Target, a putative YaeB-family methyltransferase from Pseudoramibacter alactolyticus: MTTITCQPIGIIRTAFTSRENTPRGVAAQNACGVIQMDPQYREAMADMHPGERYLVLFYFDRAKGFAQTVPIHGDGPMTGLFSTRAPNRPNPIGLTAITVESITDTQIAFRGADMMDGTPVLDIKPL

Starting binder, a nanobody: DVQLVESGGGLVQPGGSLRLSCAASESTIGKLDLAWYRQGPGEQRELVAVITITGSTSYADSVKGRFTISRDNAKNMVYLLMSNLRPEDTAVYYCNRFDPSPWGQGTQVTVSS

This is the structural model for those sequences.
Amino acid sequence: MTTITCQPIGIIRTAFTSRENTPRGVAAQNACGVIQMDPQYREAMADMHPGERYLVLFYFDRAKGFAQTVPIHGDGPMTGLFSTRAPNRPNPIGLTAITVESITDTQIAFRGADMMDGTPVLDIKPL
Amino acid sequence: DVQLVESGGGLVQPGGSLRLSCAASESTIGKLDLAWYRQGPGEQRELVAVITITGSTSYADSVKGRFTISRDNAKNMVYLLMSNLRPEDTAVYYCNRFDPSPWGQGTQVTVSS
């Protein structure tokens, strides 16, 4: 098997410093944060505008291990891992839809912050 | 080049309140996304409150409901109103534009009876 290596393109900045304190569901929809983009990607940001929605792919850099089935919401039915968004997975890639609030140089202010501070961003795609 | 200067710290008793201030060296604090951070004794610096250019805010769970970040563009200031202070809020508080912005000297808050 070939190893795949990704380089982060930016870093998430939020007020959430632990998994327990990171908002979920509706609370996350109103939470804000900033993506500090690596300046080398400044031109790649050129057509991003306030009000637009994007998918942010990020890495759960603190996740460790995985199980092939997990309980939904901690106490629900056991469900196959790939039918869930659980962070403990073979490749702990997270995916969240965000709404851009503003862009200042290489910083993207956004709503929809369900990520811990310091989370590496892997990619951004339009929604 | 924007420099940020923190002030308003001091010694308060548990349950007390303080308002911290963040002043910019230039006239346009309203063009910055800003955060308050704190660093307690022997601890890593942690982000506690965020305010975006559009006025959106978020708070660390440890301060939510007790701290309020706000912006006054006419006065070129960002504030952190801290209420119901606890001994664990003792820290040096910093205002910053996120990485890679340089850190100011901060302002000391001490909560002690």

The site spans target strand residues R13, C32, G33, V34, Q36, E101, S102, T104, Q107, A109, F110 and R111, loop residues T14, A15, F16, A31 and D117, and helical N21. The binder's CDR2 covers target C32 and E101, its CDR3 reaches R13, V34 and Q107, and its CDR1 meets V34. Framework residues lie against target T14, A15 and N21. Numbering runs sequentially along each chain and follows no antibody scheme. Every swap is in the binder.

All structures and binding effects are computed, and none has been tested experimentally.

## Variant 1: I53Y+Y59V

I53Y+Y59V is predicted to leave the binder's hold on the target much looser than in the starting design. Both positions are in CDR2, where I53 grazes target S102 and T104, and Y59 grazes target A15 and F16. The variant cannot be placed reliably on the target. Such light contacts do not explain the loss, and neither swap can be singled out.

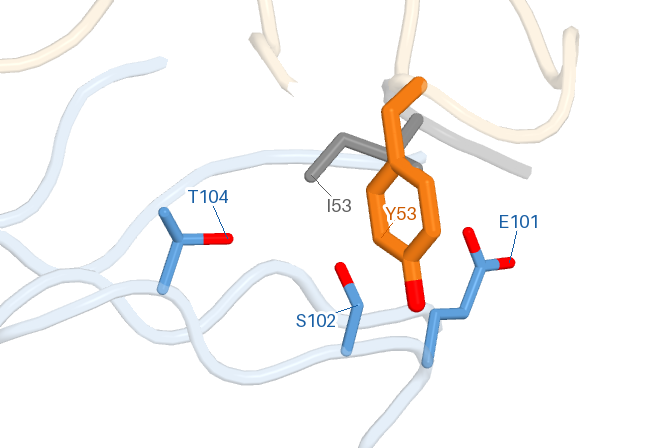
I53Y overlaid on the earlier pose near target E101, S102 and T104, with the old side chain gray, the new one orange and target residues blue. Each close-up shows one of several predicted models, with close polar atoms joined by dashes; some don't hold up in repeat predictions, and the text doesn't count them.

## Variant 2: P100E

P100E seems to diminish predicted affinity sharply. In CDR3, P100 only brushes target Q36, yet with glutamate the binding mode becomes uncertain. Proline restricts the backbone, so its contribution may lie in shaping the loop.

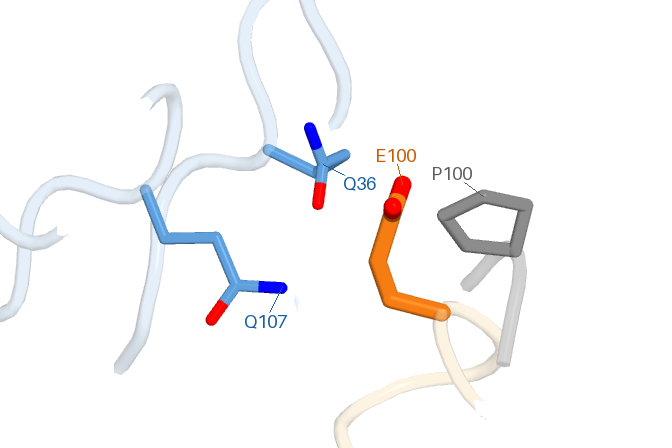
P100E overlaid on the earlier pose, with target Q36 and Q107.

## Variant 3: S58D

Checked in silico, S58D looks like a major downgrade. S58 in CDR2 rests against target C32 and hydrogen-bonds to its backbone, whereas the variant has no dependable placement. Aspartate adds charge and normally cannot donate a hydrogen bond, so it may be a poor substitute for a small hydroxyl this close to the target's main chain.

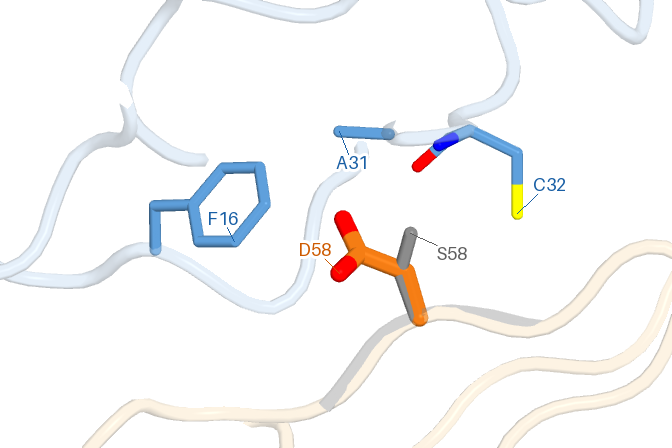
S58D overlaid on the earlier pose, with target F16, A31 and C32.

## Variant 4: Y59W+D99N

Modeled binding under Y59W+D99N is impaired. The first swap enlarges a residue at the fringe of target A15 and F16. The second neutralizes a CDR3 aspartate that forms a salt bridge with target R13. Losing that charge pair could matter, but the complex is too uncertain to show new contacts, and the tryptophan may also be responsible.

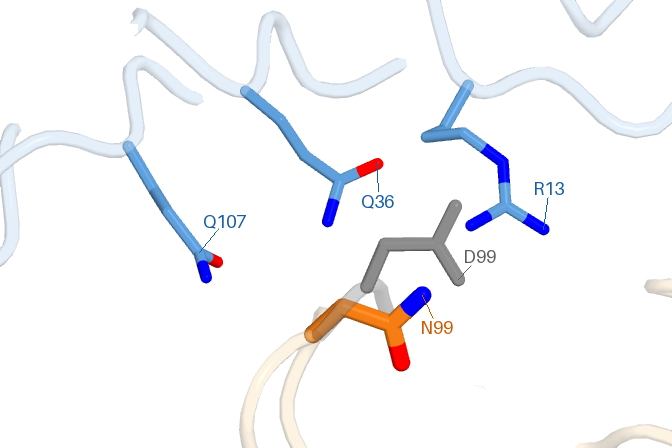
D99N with target R13, Q36 and Q107.

## Variant 5: F98L

The prediction for F98L is that binding is far down. F98 in CDR3 lies against target R13 and V34, and no clear binding mode emerges with leucine. A flat aromatic ring can cover both an arginine and a valine, which suggests that hydrophobicity alone is insufficient here.

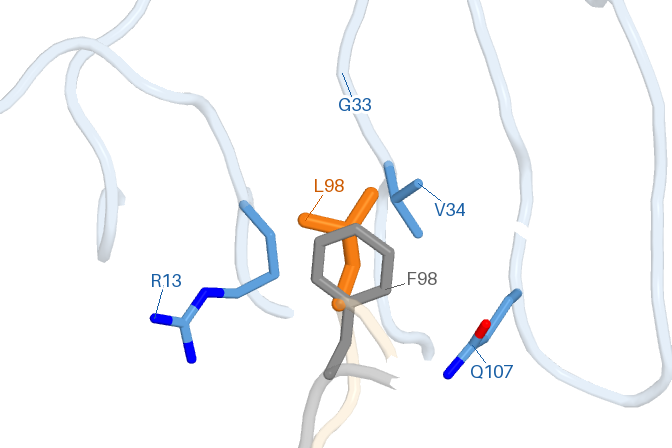
F98L overlaid on the earlier pose, with target R13, G33, V34 and Q107.

## Variant 6: S56L+R97N

In the presence of S56L+R97N, modeled binding appears enhanced. In CDR2, S56 touches target C32 and hydrogen-bonds to target E101 and R111. L56 gives up those bonds and nestles against all three residues, plausibly covering the cysteine and the nonpolar stems of the charged side chains.

In CDR3, the backbone hydrogen bond from R97 to target Q107 gives way to a glancing contact from N97. Binder F98 gains backbone hydrogen bonds to target Q36 and Q107, while binder T52 loses its bond to E101. The credit cannot be divided between the swaps, and both are carried forward in the best design so far.

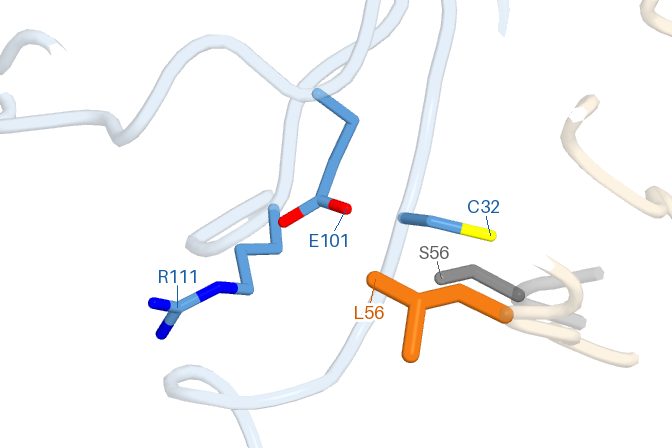
S56L with target C32, E101 and R111.

## Variant 7: F98M

F98M is expected to leave the hold on the target much looser than in the best design so far. F98 now combines its contact with target R13 and V34 with backbone bonds to Q36 and Q107. The methionine variant finds no reliable position. Like leucine, this flexible chain probably cannot reproduce the ring's broad face.

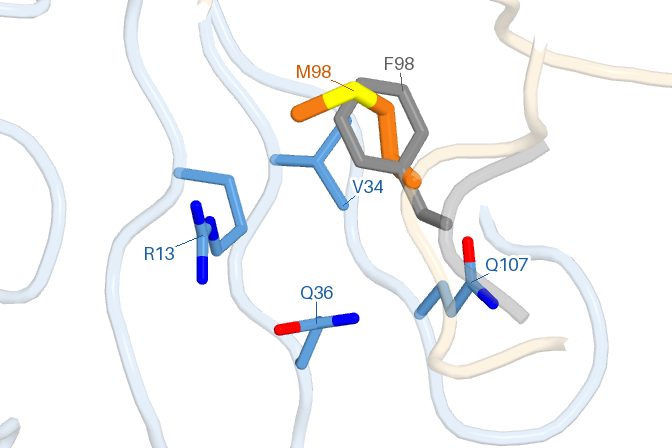
F98M overlaid on the earlier pose, with target R13, V34, Q36 and Q107.

## Variant 8: P100E

P100E, now on the S56L+R97N background, seems to diminish predicted affinity. Where P100 has no consistent target contact, E100 hydrogen-bonds to target Q36 and leans on Q107. However, binder F98 loses its backbone bond to Q107. The added contacts bring no net benefit, again consistent with proline helping to set the loop's shape.

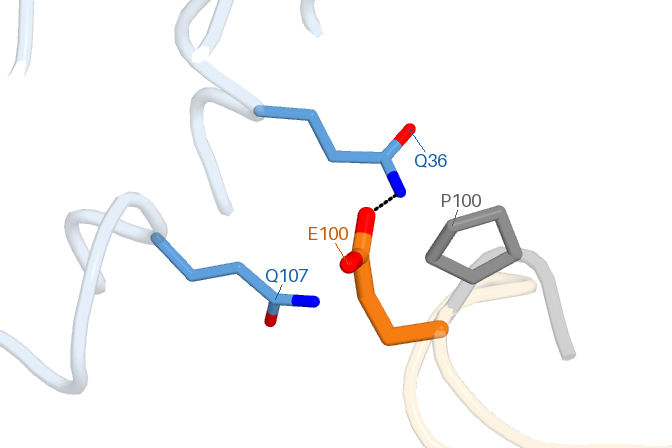
P100E with target Q36 and Q107.

## Variant 9: F98M+P100E

In silico, F98M+P100E looks like a severe downgrade. It removes both the ring against target R13 and V34 and the nearby proline, leaving the complex poorly defined. Each swap is unfavorable alone, and there is no sign that either compensates for the other.

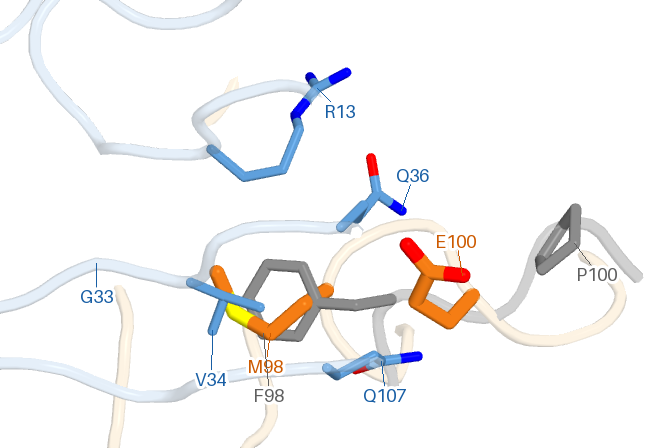
F98M+P100E overlaid on the earlier pose, with target R13, G33, V34, Q36 and Q107.

## Variant 10: D33S

Predicted binding under D33S is greatly impaired. In CDR1, D33 lightly touches target V34, S102, T104 and A109. S33 is similarly peripheral, with Q107 replacing T104 among its neighbors. The clearer change is at binder F98, which loses its backbone bonds to target Q36 and Q107. The longer polar side chain may help seat CDR3 indirectly.

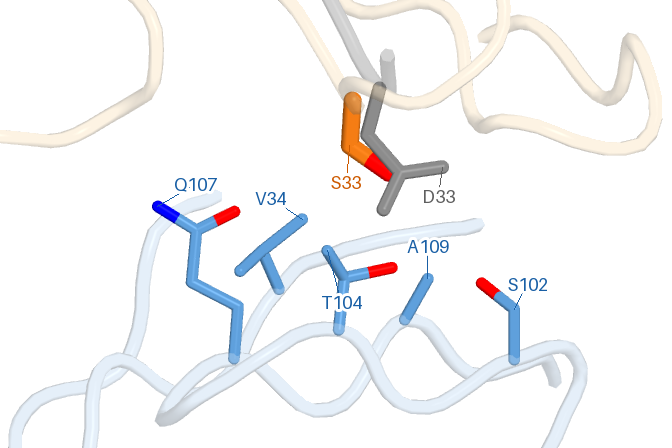
D33S with target V34, S102, T104, Q107 and A109.

## Variant 11: D33W

The computed call for D33W is that binding is steeply down. The light contacts of D33 around target V34 might suggest room to fill, but the tryptophan variant does not settle convincingly on the target. The space may be too small for an indole ring.

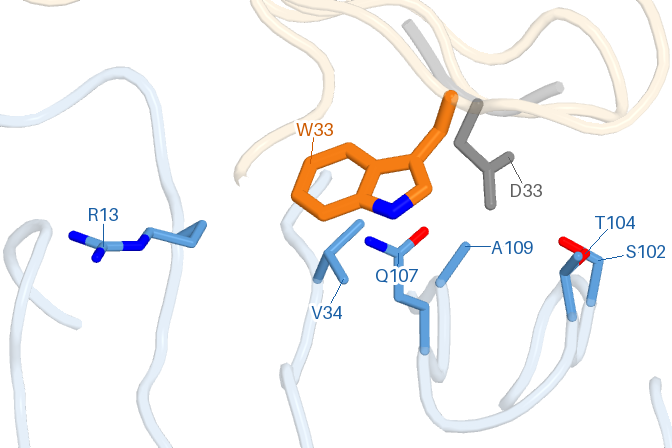
D33W with target R13, V34, S102, T104, Q107 and A109.

## Variant 12: D33V+S58Y

With D33V+S58Y, modeled binding appears strongly diminished. Valine removes the polar group near target V34, and tyrosine puts a large ring where S58 bonds to the backbone of target C32. The resulting arrangement is uncertain, and either swap could account for the loss.

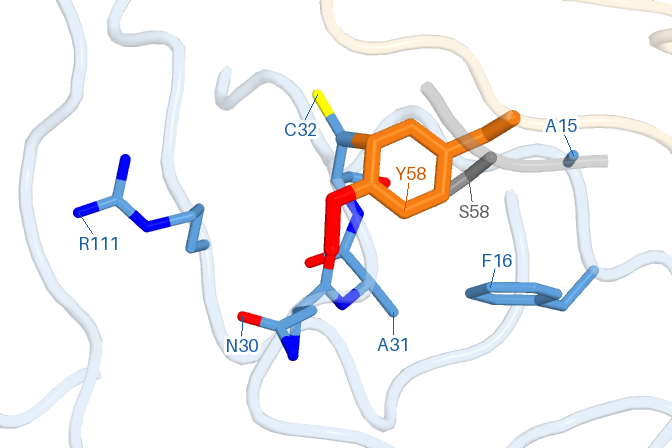
S58Y with target A15, F16, N30, A31, C32 and R111.

## Variant 13: F98H

F98H is predicted to loosen the binder's hold considerably. Histidine keeps an aromatic ring at the position facing target R13 and V34, but yields no trustworthy complex. Its smaller, more polar ring probably suits this patch less well than phenylalanine does.

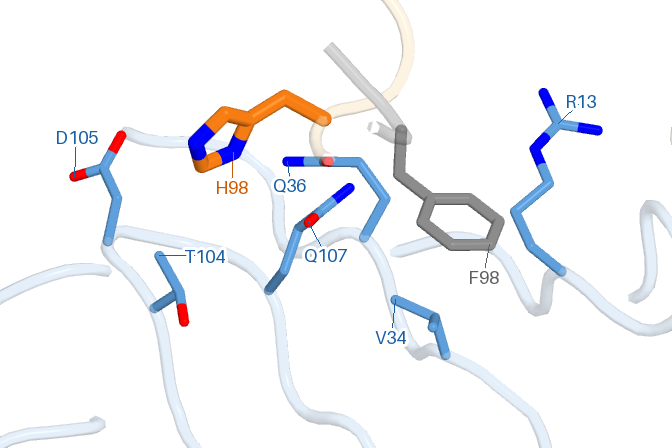
F98H with target R13, V34, Q36, T104, D105 and Q107.

## Variant 14: L56F+N97L

L56F+N97L seems to diminish computed affinity substantially. L56 fits against target C32, E101 and R111, while N97 skims target Q107, and the variant's placement is unresolved. Phenylalanine may be too bulky at 56, or leucine ill suited to the polar surroundings at 97, but the pair cannot distinguish these explanations.

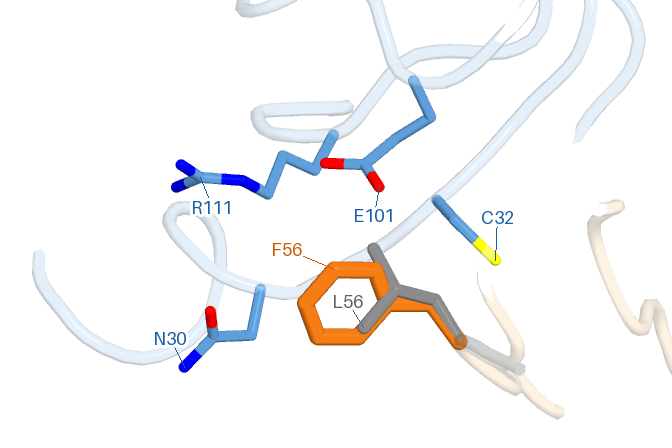
L56F overlaid on the earlier pose, with target N30, C32, E101 and R111.

## Variant 15: T52I

Checked in silico, T52I looks like an upgrade. T52 in CDR2 contacts target C32 and A109, having already lost its hydrogen bond to E101. I52 keeps those contacts and also lies against E101. Isoleucine retains threonine's branching while replacing the hydroxyl with a nonpolar extension, which probably fills this patch better.

Binder F98 loses its backbone bond to target Q107, so that bond is apparently dispensable and unlikely to explain the earlier losses by itself. T52I joins the best design so far.

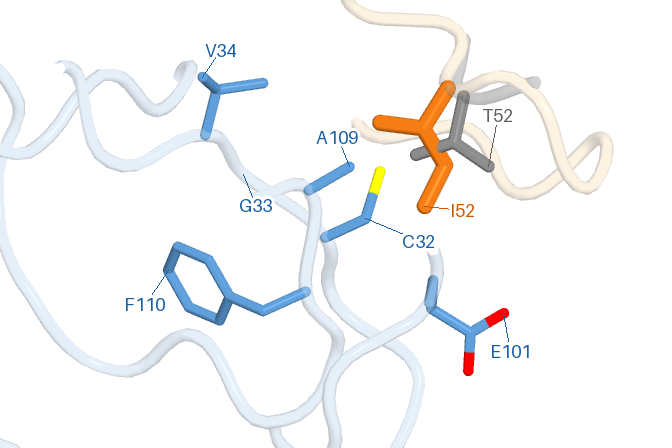
T52I with target C32, G33, V34, E101, A109 and F110.

## Variant 16: D33W+S58H

Modeled binding under D33W+S58H is heavily impaired. Rings replace both D33, now resting against target V34, and S58, which bonds to the backbone of target C32. No well-defined complex results. D33W alone caused a large loss earlier, so this says little about histidine at 58.

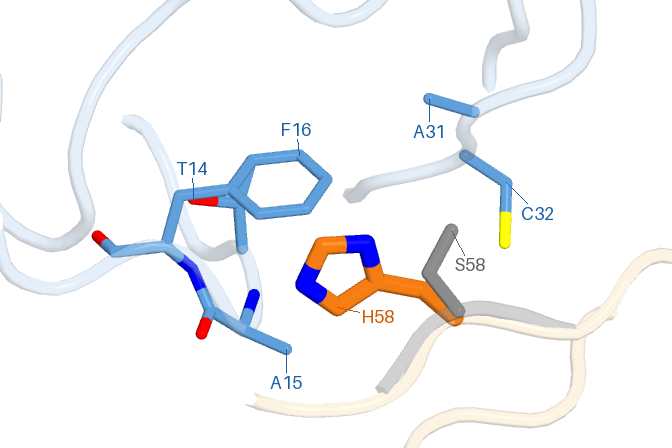
S58H overlaid on the earlier pose, with target T14, A15, F16, A31 and C32.

## Variant 17: D33N

The prediction for D33N is that binding is up. N33 preserves the contact of D33 with target V34 and adds a hydrogen bond to target Q107. Asparagine is about the size of aspartate but is neutral and can donate hydrogen bonds, which may explain why it is favored where serine and tryptophan are not.

Elsewhere, binder I53 settles against target T104, binder V50 leaves target C32, and binder F98 loses its contact and backbone bond with target Q36. D33N is carried forward.

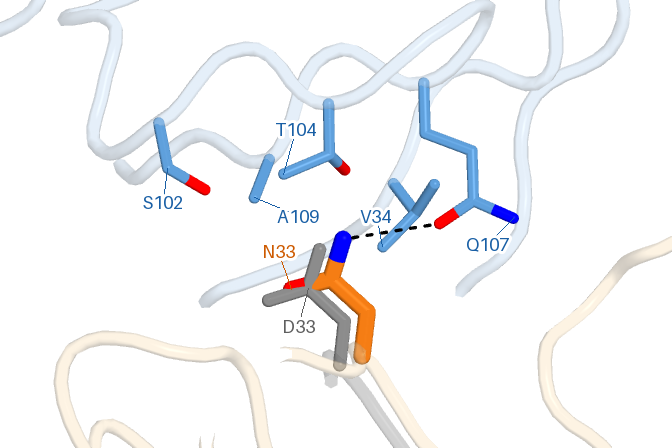
D33N with target V34, S102, T104, Q107 and A109.

## Variant 18: F98G

In the presence of F98G, computed binding appears diminished. F98 lies against target R13, V34 and Q107, whereas G98 only skirts Q36 and Q107. Binder D99 gains contact with target Q36, evidently too little to replace the ring. The drop is smaller than for the other swaps at 98, although the background differs.

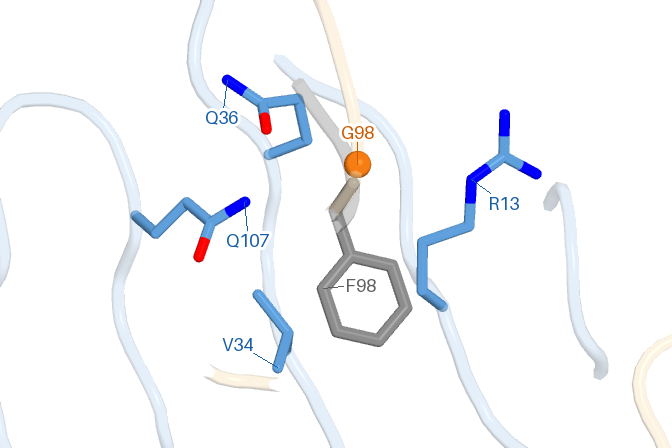
F98G with target R13, V34, Q36 and Q107.

## Final design

The best design overall carries D33N+T52I+S56L+R97N. It is predicted to bind far better than the starting nanobody, and its interface is modeled with confidence.

Final sequence: DVQLVESGGGLVQPGGSLRLSCAASESTIGKLNLAWYRQGPGEQRELVAVIIITGLTSYADSVKGRFTISRDNAKNMVYLLMSNLRPEDTAVYYCNNFDPSPWGQGTQVTVSS

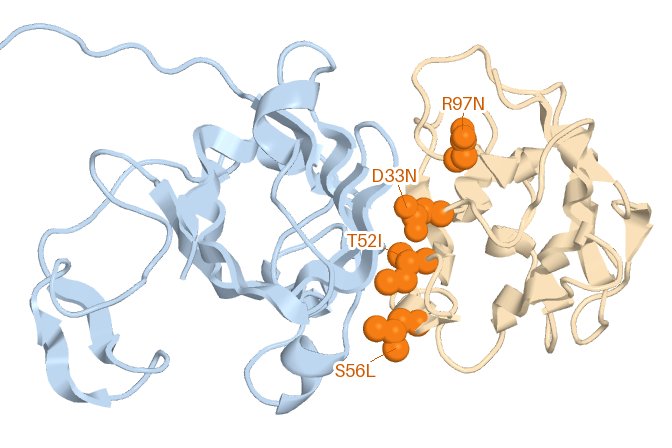
The whole final complex, with the target pale blue, the binder pale orange and side chains that differ from the start as orange spheres.

## What the predictions favor

The predictions favor medium-sized aliphatic side chains over target C32, E101, A109 and R111, supplied by binder I52 and L56. The evidence is direct for I52, while L56 arrived together with N97, whose backbone bonds to target Q107 in the final model. Around this nonpolar patch, binder T54 hydrogen-bonds to target E101 and S58 to the backbone of target C32.

At target R13, V34 and Q107, the preference is for phenylalanine at binder position 98 and a compact, neutral amide at 33. Binder I53 covers target S102 and T104, and framework L47, A60 and D61 extend the interface toward target T14, A15 and N21. The starting salt bridge from binder D99 is not among the final contacts.

The predictions argue against leucine, methionine, histidine or glycine at 98, serine or tryptophan at 33, aspartate at 58, and glutamate in place of P100. Larger rings at 53, 56, 58 and 59 appear only in unfavorable pairs, so the case against them is weaker. Lightly contacting positions are not necessarily free to change, and an added hydrogen bond does not by itself improve predicted binding.